# Mutating a minibinder against a CENP-V/GFA domain protein

The target is a CENP-V/GFA domain-containing protein from Alphaproteobacteria.

Target sequence: MTVEEIHKGGCACGEVRYETKGEPQVHAVCHCRYCQLRTGSAFGMGAYFSADKVEFNSGEQTQFKYETVSGNKVTTSFCKKCGSTTNWSIESKMMAGMTAIAVGTFDPPTFWFKVTREIFCRSKAEFIENDIENKFETSASYKPIHKDEPRKTVV

Starting binder: QSSPSSRERFRQFMEMIERKADRGEMSPYELMQYFFFDVSDLFDDDQITAIKRRLRELIERRQ

A model of the two together, with the target as the first chain:
């Protein structure tokens, strides 16, 4: 018999509410420029679940869609009323079938899983120091080859 | 598509996943993190799909 832990969360105003089942399959602190812009903060934290492990119970959301320099289409969702970003999805081979939760939107205990990796440390703000075990300049799944360019649509 | 050395690397990785999960050295969740962040660039699309599928199966069985 399988018993999956349920964690809940939502937006700042309480209108958007969600539940997740089980542990995130992929998660990290990400210092990349997209995460800084998306959050308006020094880094982002996403927790990725199989889409069937995430249920949105209430609240209207709006979306913003963009394409990364690697050609991956990203759909970011946030509360229509208060603007809190709660979740996103990425159309890529690695992220197919997954929904990302913005970790800071989990109800307390908000950081209920152990953070073991940080990525895109080449863009990490100088004031940030932490004891995360695994630190990466970029990411194995990131293939910028010889076109590691700034985002074209956000200047 | 995949070369002989690529297919051998894939077979060795799949065997390692099974061994570490079976011995309790790494949980399926830890193996998924390792695959995604540390070594996924070593594999082609078909191999990535197969690895993700197997790791998801191990995650469901762990419970």
């Amino acid at each position: 018999m399988t018993v999956e832990e349920i964690h809940k969360g939502g937006c700042a105003c309480g209108e958007v509410r969600y539940e997740t089942k089980g542990e995130p399959q992929v998660h990290a602190v990400c210092h990349c420029r997209y995460c800084q812009l998306r959050t308006g903060s020094a880094f982002g934290m996403g927790a990725y679940f199989s889409a069937d492990k995430v249920e949105f119970n209430s609240g209207e959301q709006t979306q913003f869609k963009y394409e990364t320099v690697s050609g991956n289409k990203v759909t970011t969702s946030f509360c229509k009323k208060c603007g809190s970003t709660t979740n996103w999805s990425i159309e890529s081979k690695m992220m197919a079938g997954m929904t990302a939760i913005a970790v800071g939107t989990f109800d307390p205990p908000t950081f209920w899983f152990k953070v073991t990796r940080e990525i895109f440390c080449r863009s990490k703000a100088e004031f940030i120091e932490n004891d995360i075990e695994n630190k990466f300049e970029t990411s194995a799944s990131y293939k910028p080859i010889h076109k590691d360019e700034p985002r074209k649509t956000v200047v | 598509q995949s070369s002989p050395s690529s297919r051998e690397r894939f077979r060795q990785f799949m065997e390692m996943i099974e061994r570490k999960a079976d011995r309790g050295e790494m949980s399926p969740y830890e193996l998924m993190q390792y695959f995604f962040f540390d070594v996924s660039d070593l594999f082609d699309d078909d191999q990535i799909t197969a690895i993700k599928r197997r790791l998801r199966e191990l995650i469901e069985r762990r419970q």

All structures and changes in binding described here are computed predictions, unconfirmed by measurement.

## F36V + Q63Y

What follows from shrinking the binder's Phe36 in helix 2 and ending the chain with tyrosine?

Result: The candidate ranks higher than the start and becomes the incumbent, the design to beat. Val36 still meets target Val26 and Met94 but gives up Met95. Tyr63 lies against target Thr2, Val3 and Glu4, whereas glutamine only grazed Thr2. Either mutation could explain the gain.

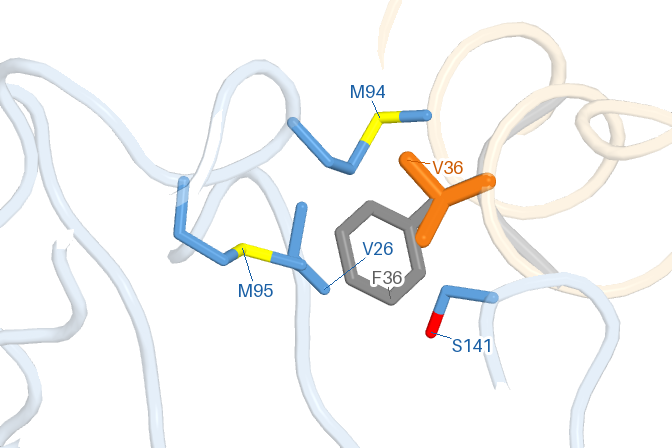
F36V beside target Val26, Met94 and Met95, with the old side chain gray, the new one orange and target residues blue. Dashes in these pictures mark polar contacts in a single prediction; only those that persist from model to model count as bonds in the text.

## F37Q

Can glutamine replace the binder's Phe37 in helix 2?

Result: By the model, binding is far less likely, and no reliable pose emerges. The phenyl ring sits among target Val26, His27, Ala28, Arg117, Ile119 and Phe136. A polar amide probably cannot fill this largely hydrophobic site.

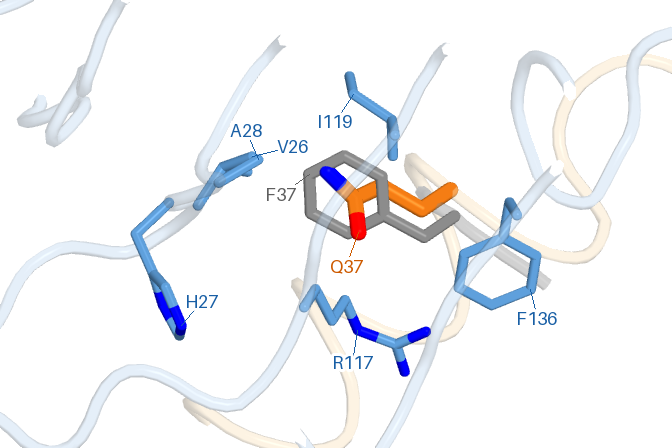
F37Q with target Val26, His27, Ala28, Arg117, Ile119 and Phe136.

## Y29F + Q33H + R62Q

How do two mutations in helix 2 fare with one in helix 3?

Result: The candidate ranks lower. Phe29 keeps tyrosine's packing, His33 preserves the hydrogen bonds to target His27 and reaches Arg117, and Gln62 gains a backbone hydrogen bond to target Thr2. These contacts leave the decline unexplained.

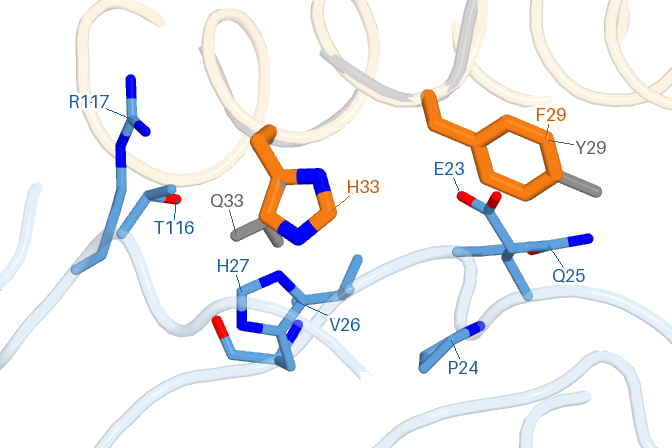
Q33H and Y29F near target Glu23 through His27 and Arg117.

## Y63R

What if the binder ends in arginine?

Result: The ranking holds about level, and Tyr63 stays. Arg63 only brushes target Thr2, so tyrosine's broader packing appears dispensable.

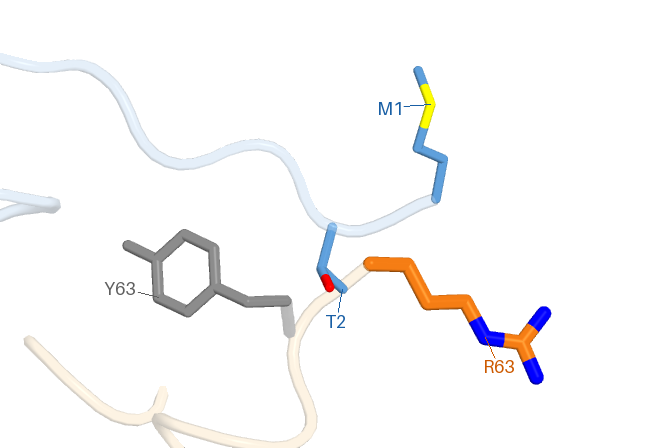
Y63R near target Met1 and Thr2, with the old binder laid onto the new pose.

## D41N

Does removing the charge from the binder's Asp41 in helix 2 matter?

Result: The model finds binding about as likely, and the incumbent remains. Both side chains rest on target Ala140, a neutral partner that presumably has little use for a charge.

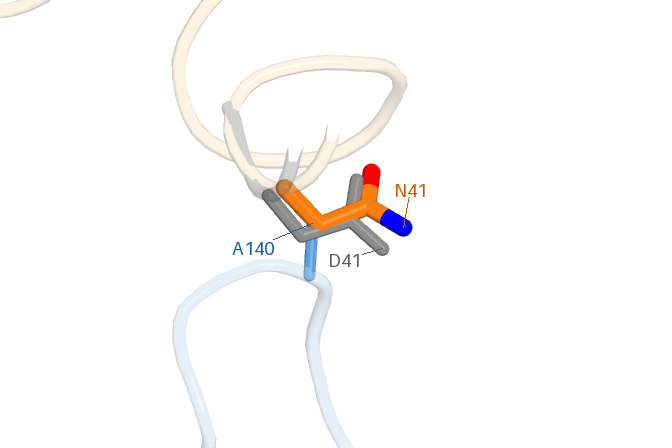
D41N beside target Ala140.

## Y29Q + I48L

What comes of glutamine in helix 2 and leucine in helix 3?

Result: This pair ranks lower. Gln29 only skims target Glu23, Pro24 and Gln25, where tyrosine packed. Leu48 loses target Lys93 and scarcely reaches Met94, and the binder's Tyr63 leaves target Val3. Either mutation could be responsible.

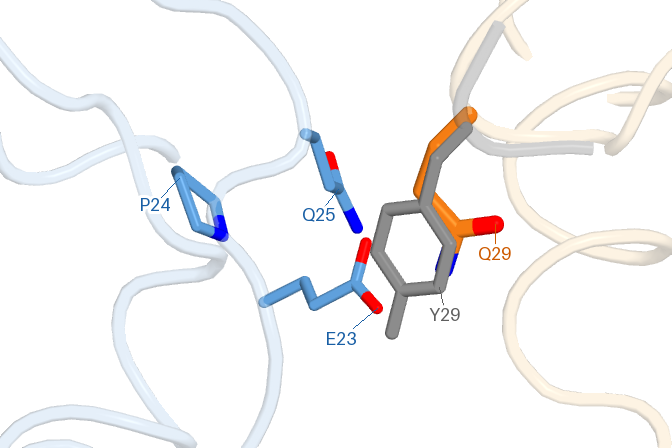
Y29Q with target Glu23, Pro24 and Gln25.

## F37W + R62F

How does the binder take a larger ring at 37 and a new ring at 62?

Result: Its rank is essentially unchanged, so neither mutation is kept. Trp37 occupies much the same site, trading target Phe136 for Met95 and Ser139 and hydrogen-bonding to the His27 backbone. Phe62 settles against target Thr2. The site at 37 seems to accept either aromatic residue.

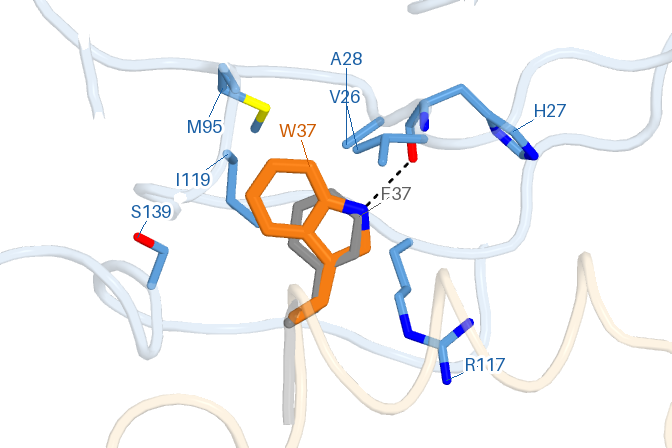
F37W among target Val26, His27, Ala28, Met95, Arg117, Ile119 and Ser139.

## Y29Q

What does glutamine at binder position 29 do alone?

Result: The model considers this candidate less likely to bind. Packing on target Glu23, Pro24 and Gln25 again fades, probably because glutamine lacks a broad, flat face. Y29Q could thus account for the earlier paired loss, leaving the effect of I48L unresolved.

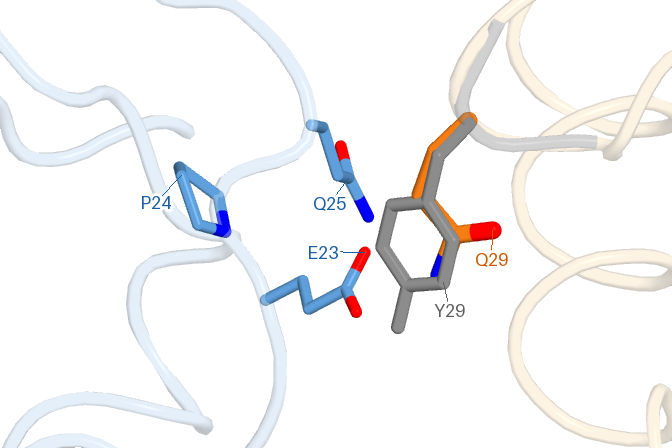
Y29Q alone, beside target Glu23, Pro24 and Gln25.

## E60I + R62K + Y63F

How does the binder respond to three mutations near its C-terminus?

Result: It ranks below the incumbent. Ile60 finds no lasting partner, whereas glutamate formed a salt bridge with target Lys53. Lys62 touches the target only lightly, and Phe63 keeps target Thr2 and Glu4 but loses Val3. The missing salt bridge is a plausible cause, though not an isolated one.

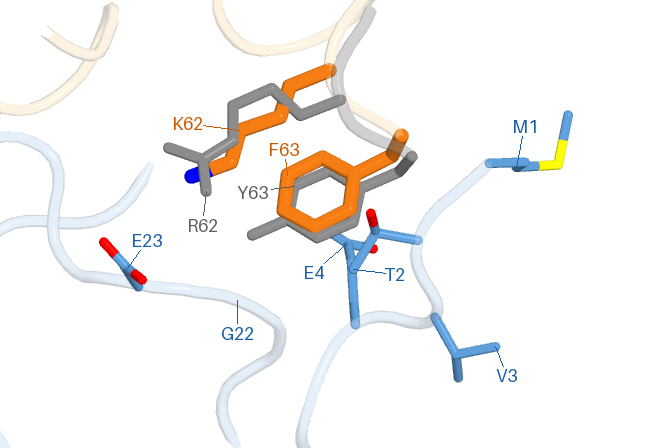
Y63F and R62K near target Met1 through Glu4, Gly22 and Glu23.

## I59H

Can histidine stand in for the binder's Ile59 in helix 3?

Result: Binding becomes less likely, by the model. His59 still lies on target Gln25. Elsewhere, the binder's Arg56 gains a salt bridge to target Asp52, while its Tyr63 loses target Val3. The polar ring may fit less comfortably than isoleucine.

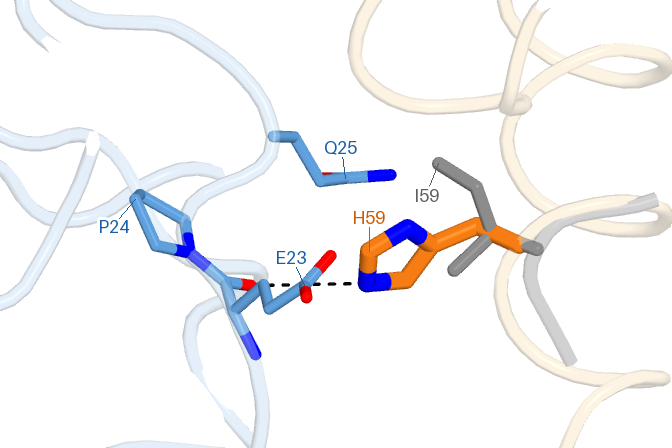
I59H beside target Glu23, Pro24 and Gln25.

## R62S

What happens when the binder's Arg62, at the end of helix 3, becomes serine?

Result: The candidate ranks higher and is the new incumbent. Arginine hardly reached target Thr2, while Ser62 hydrogen-bonds to it through the backbone. Gln62 made that bond in a lower-ranked combination, so the bond is no guarantee. A small side chain may simply let the chain end settle.

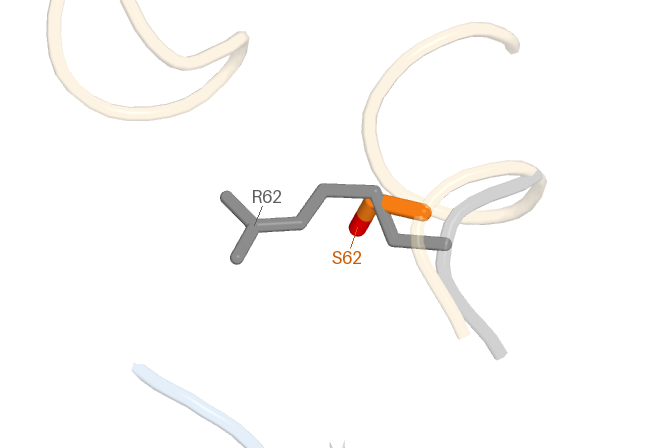
R62S, with no target residue close enough to be drawn.

## M14S + T49V + R56Q

How does one mutation in helix 1 combine with two in helix 3?

Result: The model rates binding more likely, and all three are carried forward. Position 14 has no stable target contact either way. Val49 adds packing on target Lys93. Gln56 exchanges arginine's hydrogen bond to the target's Ala96 backbone for bonds to Gln25 and Ser50, a natural role for an amide. The binder's Lys52 gains target Met98 but loses its bond to the Lys93 backbone. No single mutation can be credited.

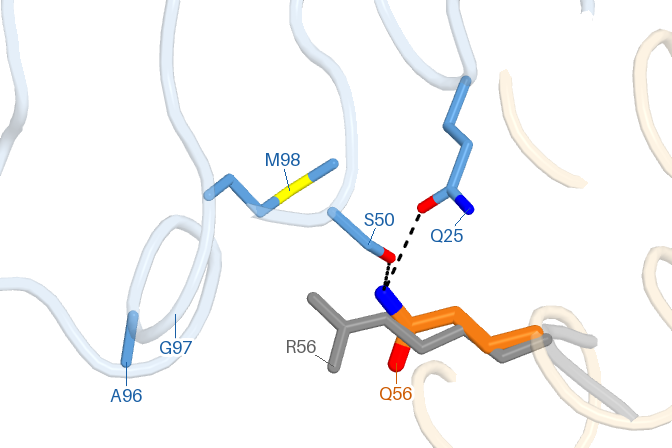
R56Q with target Gln25, Ser50, Ala96 and Met98.

## M32F + Y34Q + Q56H

What if binder positions 32 and 56 gain rings while 34 loses one?

Result: The candidate ranks lower. Phe32 adds target Val26, Gln34 stays marginal, and His56 keeps the bonds to target Gln25 and Ser50. However, the binder's Asp38 loses target Arg117 and Phe136, with its Glu30 taking over the salt bridge. That rearrangement may be costly.

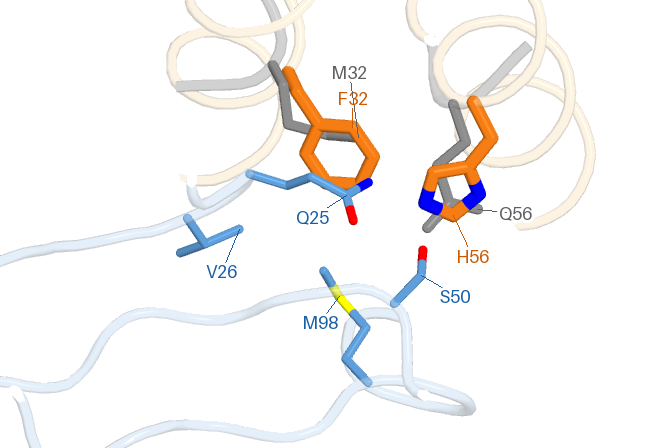
Q56H and M32F with target Gln25, Val26, Ser50 and Met98.

## M32R + D38E + E60Q

What follows from adding a positive charge, lengthening one acid and neutralizing another?

Result: This candidate ranks far lower. Arg32 hydrogen-bonds to target Gln25 and the Met94 backbone, Glu38 keeps the salt bridge to target Arg117, and Gln60 holds target Lys53 by a hydrogen bond only. Meanwhile, the binder's Tyr29, Phe37 and Lys52 lose contacts with target Glu23, Phe136 and the Met94 backbone, respectively. A charge beside the hydrophobic patch may unsettle the fit, but the mutations are not separated.

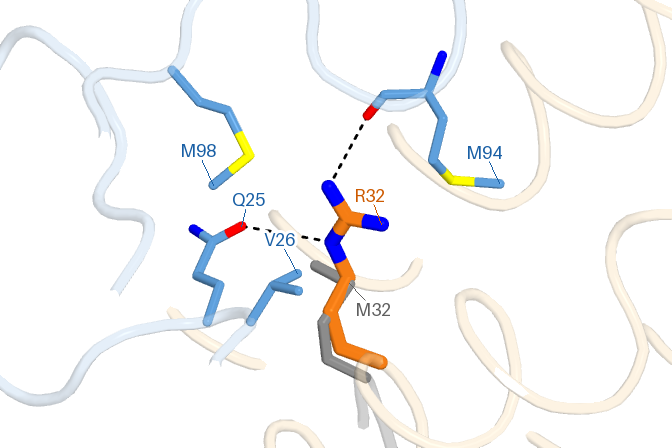
M32R among target Gln25, Val26, Met94 and Met98.

## Y29E + Y34F + K52Y

How does the binder fare when two tyrosines go and another arrives in helix 3?

Result: It is far less likely to bind, by the model, and has no dependable pose. The mutations remove Tyr29, which covers target Glu23 through Gln25, and Lys52, which hydrogen-bonds to the target's Met94 and Ala96 backbones. Glu29 might also repel target Glu23. Tyr34 had little contact to lose.

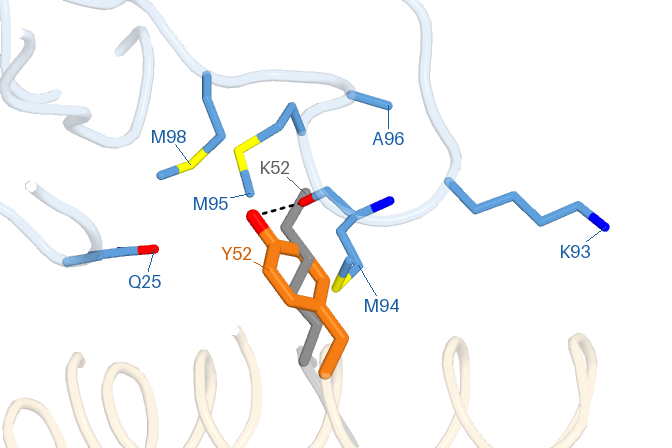
K52Y near target Gln25, Lys93 through Ala96, and Met98.

## V36S

Will serine serve at binder position 36?

Result: The ranking falls sharply. Ser36 still meets target Val26 and Met94, although the binder's Gln56 loses its bond to target Ser50. A hydroxyl between these oily side chains probably gives up water without adequate compensation.

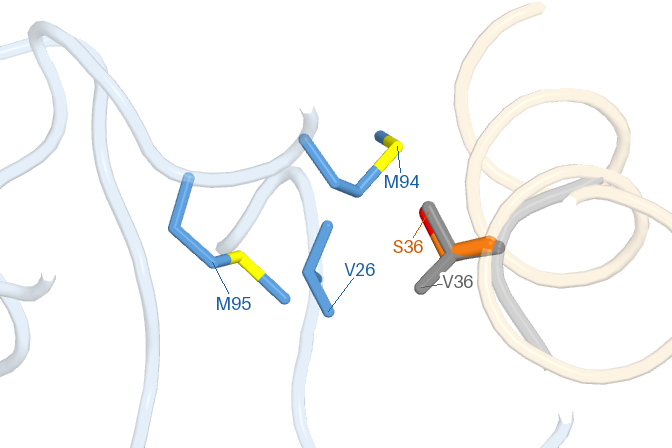
V36S with target Val26, Met94 and Met95.

## Q56T + I59M + Y63N

What do two mutations in helix 3 and a terminal asparagine bring?

Result: The combination ranks below the incumbent. Thr56 loses the hydrogen bonds to target Gln25 and Ser50, perhaps because it is too short. Met59 stays on target Gln25, and Asn63 hydrogen-bonds to target Glu4 but leaves Thr2 and Val3. Position 56 is a suspect, though untested alone.

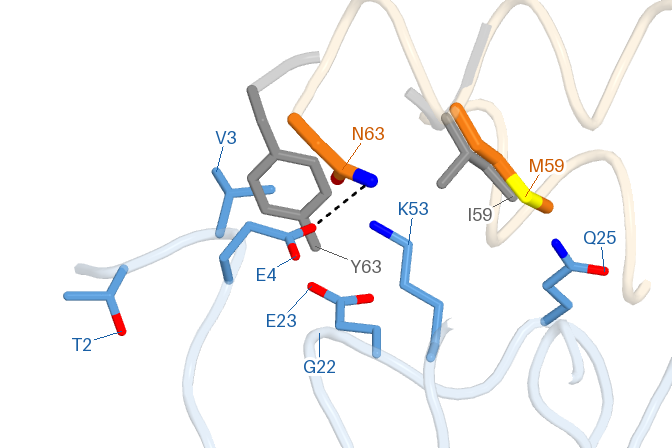
Y63N and I59M near target Thr2 through Glu4, Glu23, Gln25 and Lys53.

## The final design

The best design carries M14S + F36V + T49V + R56Q + R62S + Q63Y. It ranks far higher than the start and has a confidently predicted interface.

Final binder: QSSPSSRERFRQFSEMIERKADRGEMSPYELMQYFVFDVSDLFDDDQIVAIKRRLQELIERSY

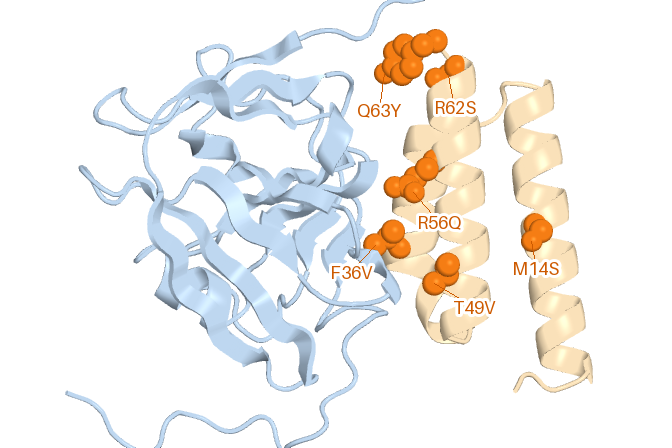
The final complex, with the target pale blue, the binder pale orange and side chains that differ from the start as orange spheres.

## What this target wants

In the binder's helix 2, the predictions favor an aromatic residue at 37 beside target Val26 through Ala28 and Ile119, a nonpolar one at 36 against Val26 and Met94, and tyrosine at 29 over Glu23 through Gln25. In helix 3, they favor isoleucine over histidine at 59, and serine over arginine at 62.

The best design also pairs binder Gln33 with target His27, Asp38 with Arg117, Lys52 with the Met94 and Ala96 backbones, Gln56 with Gln25 and Ser50, and Glu60 with Lys53. These positions were changed only in combinations, so their individual value is less certain. Binder positions 41 and 63 appear more forgiving.

Above all, the predictions argue against serine at 36 and glutamine at 37, and also disfavor glutamine at 29. New polar contacts elsewhere do not reliably offset a disturbed hydrophobic center.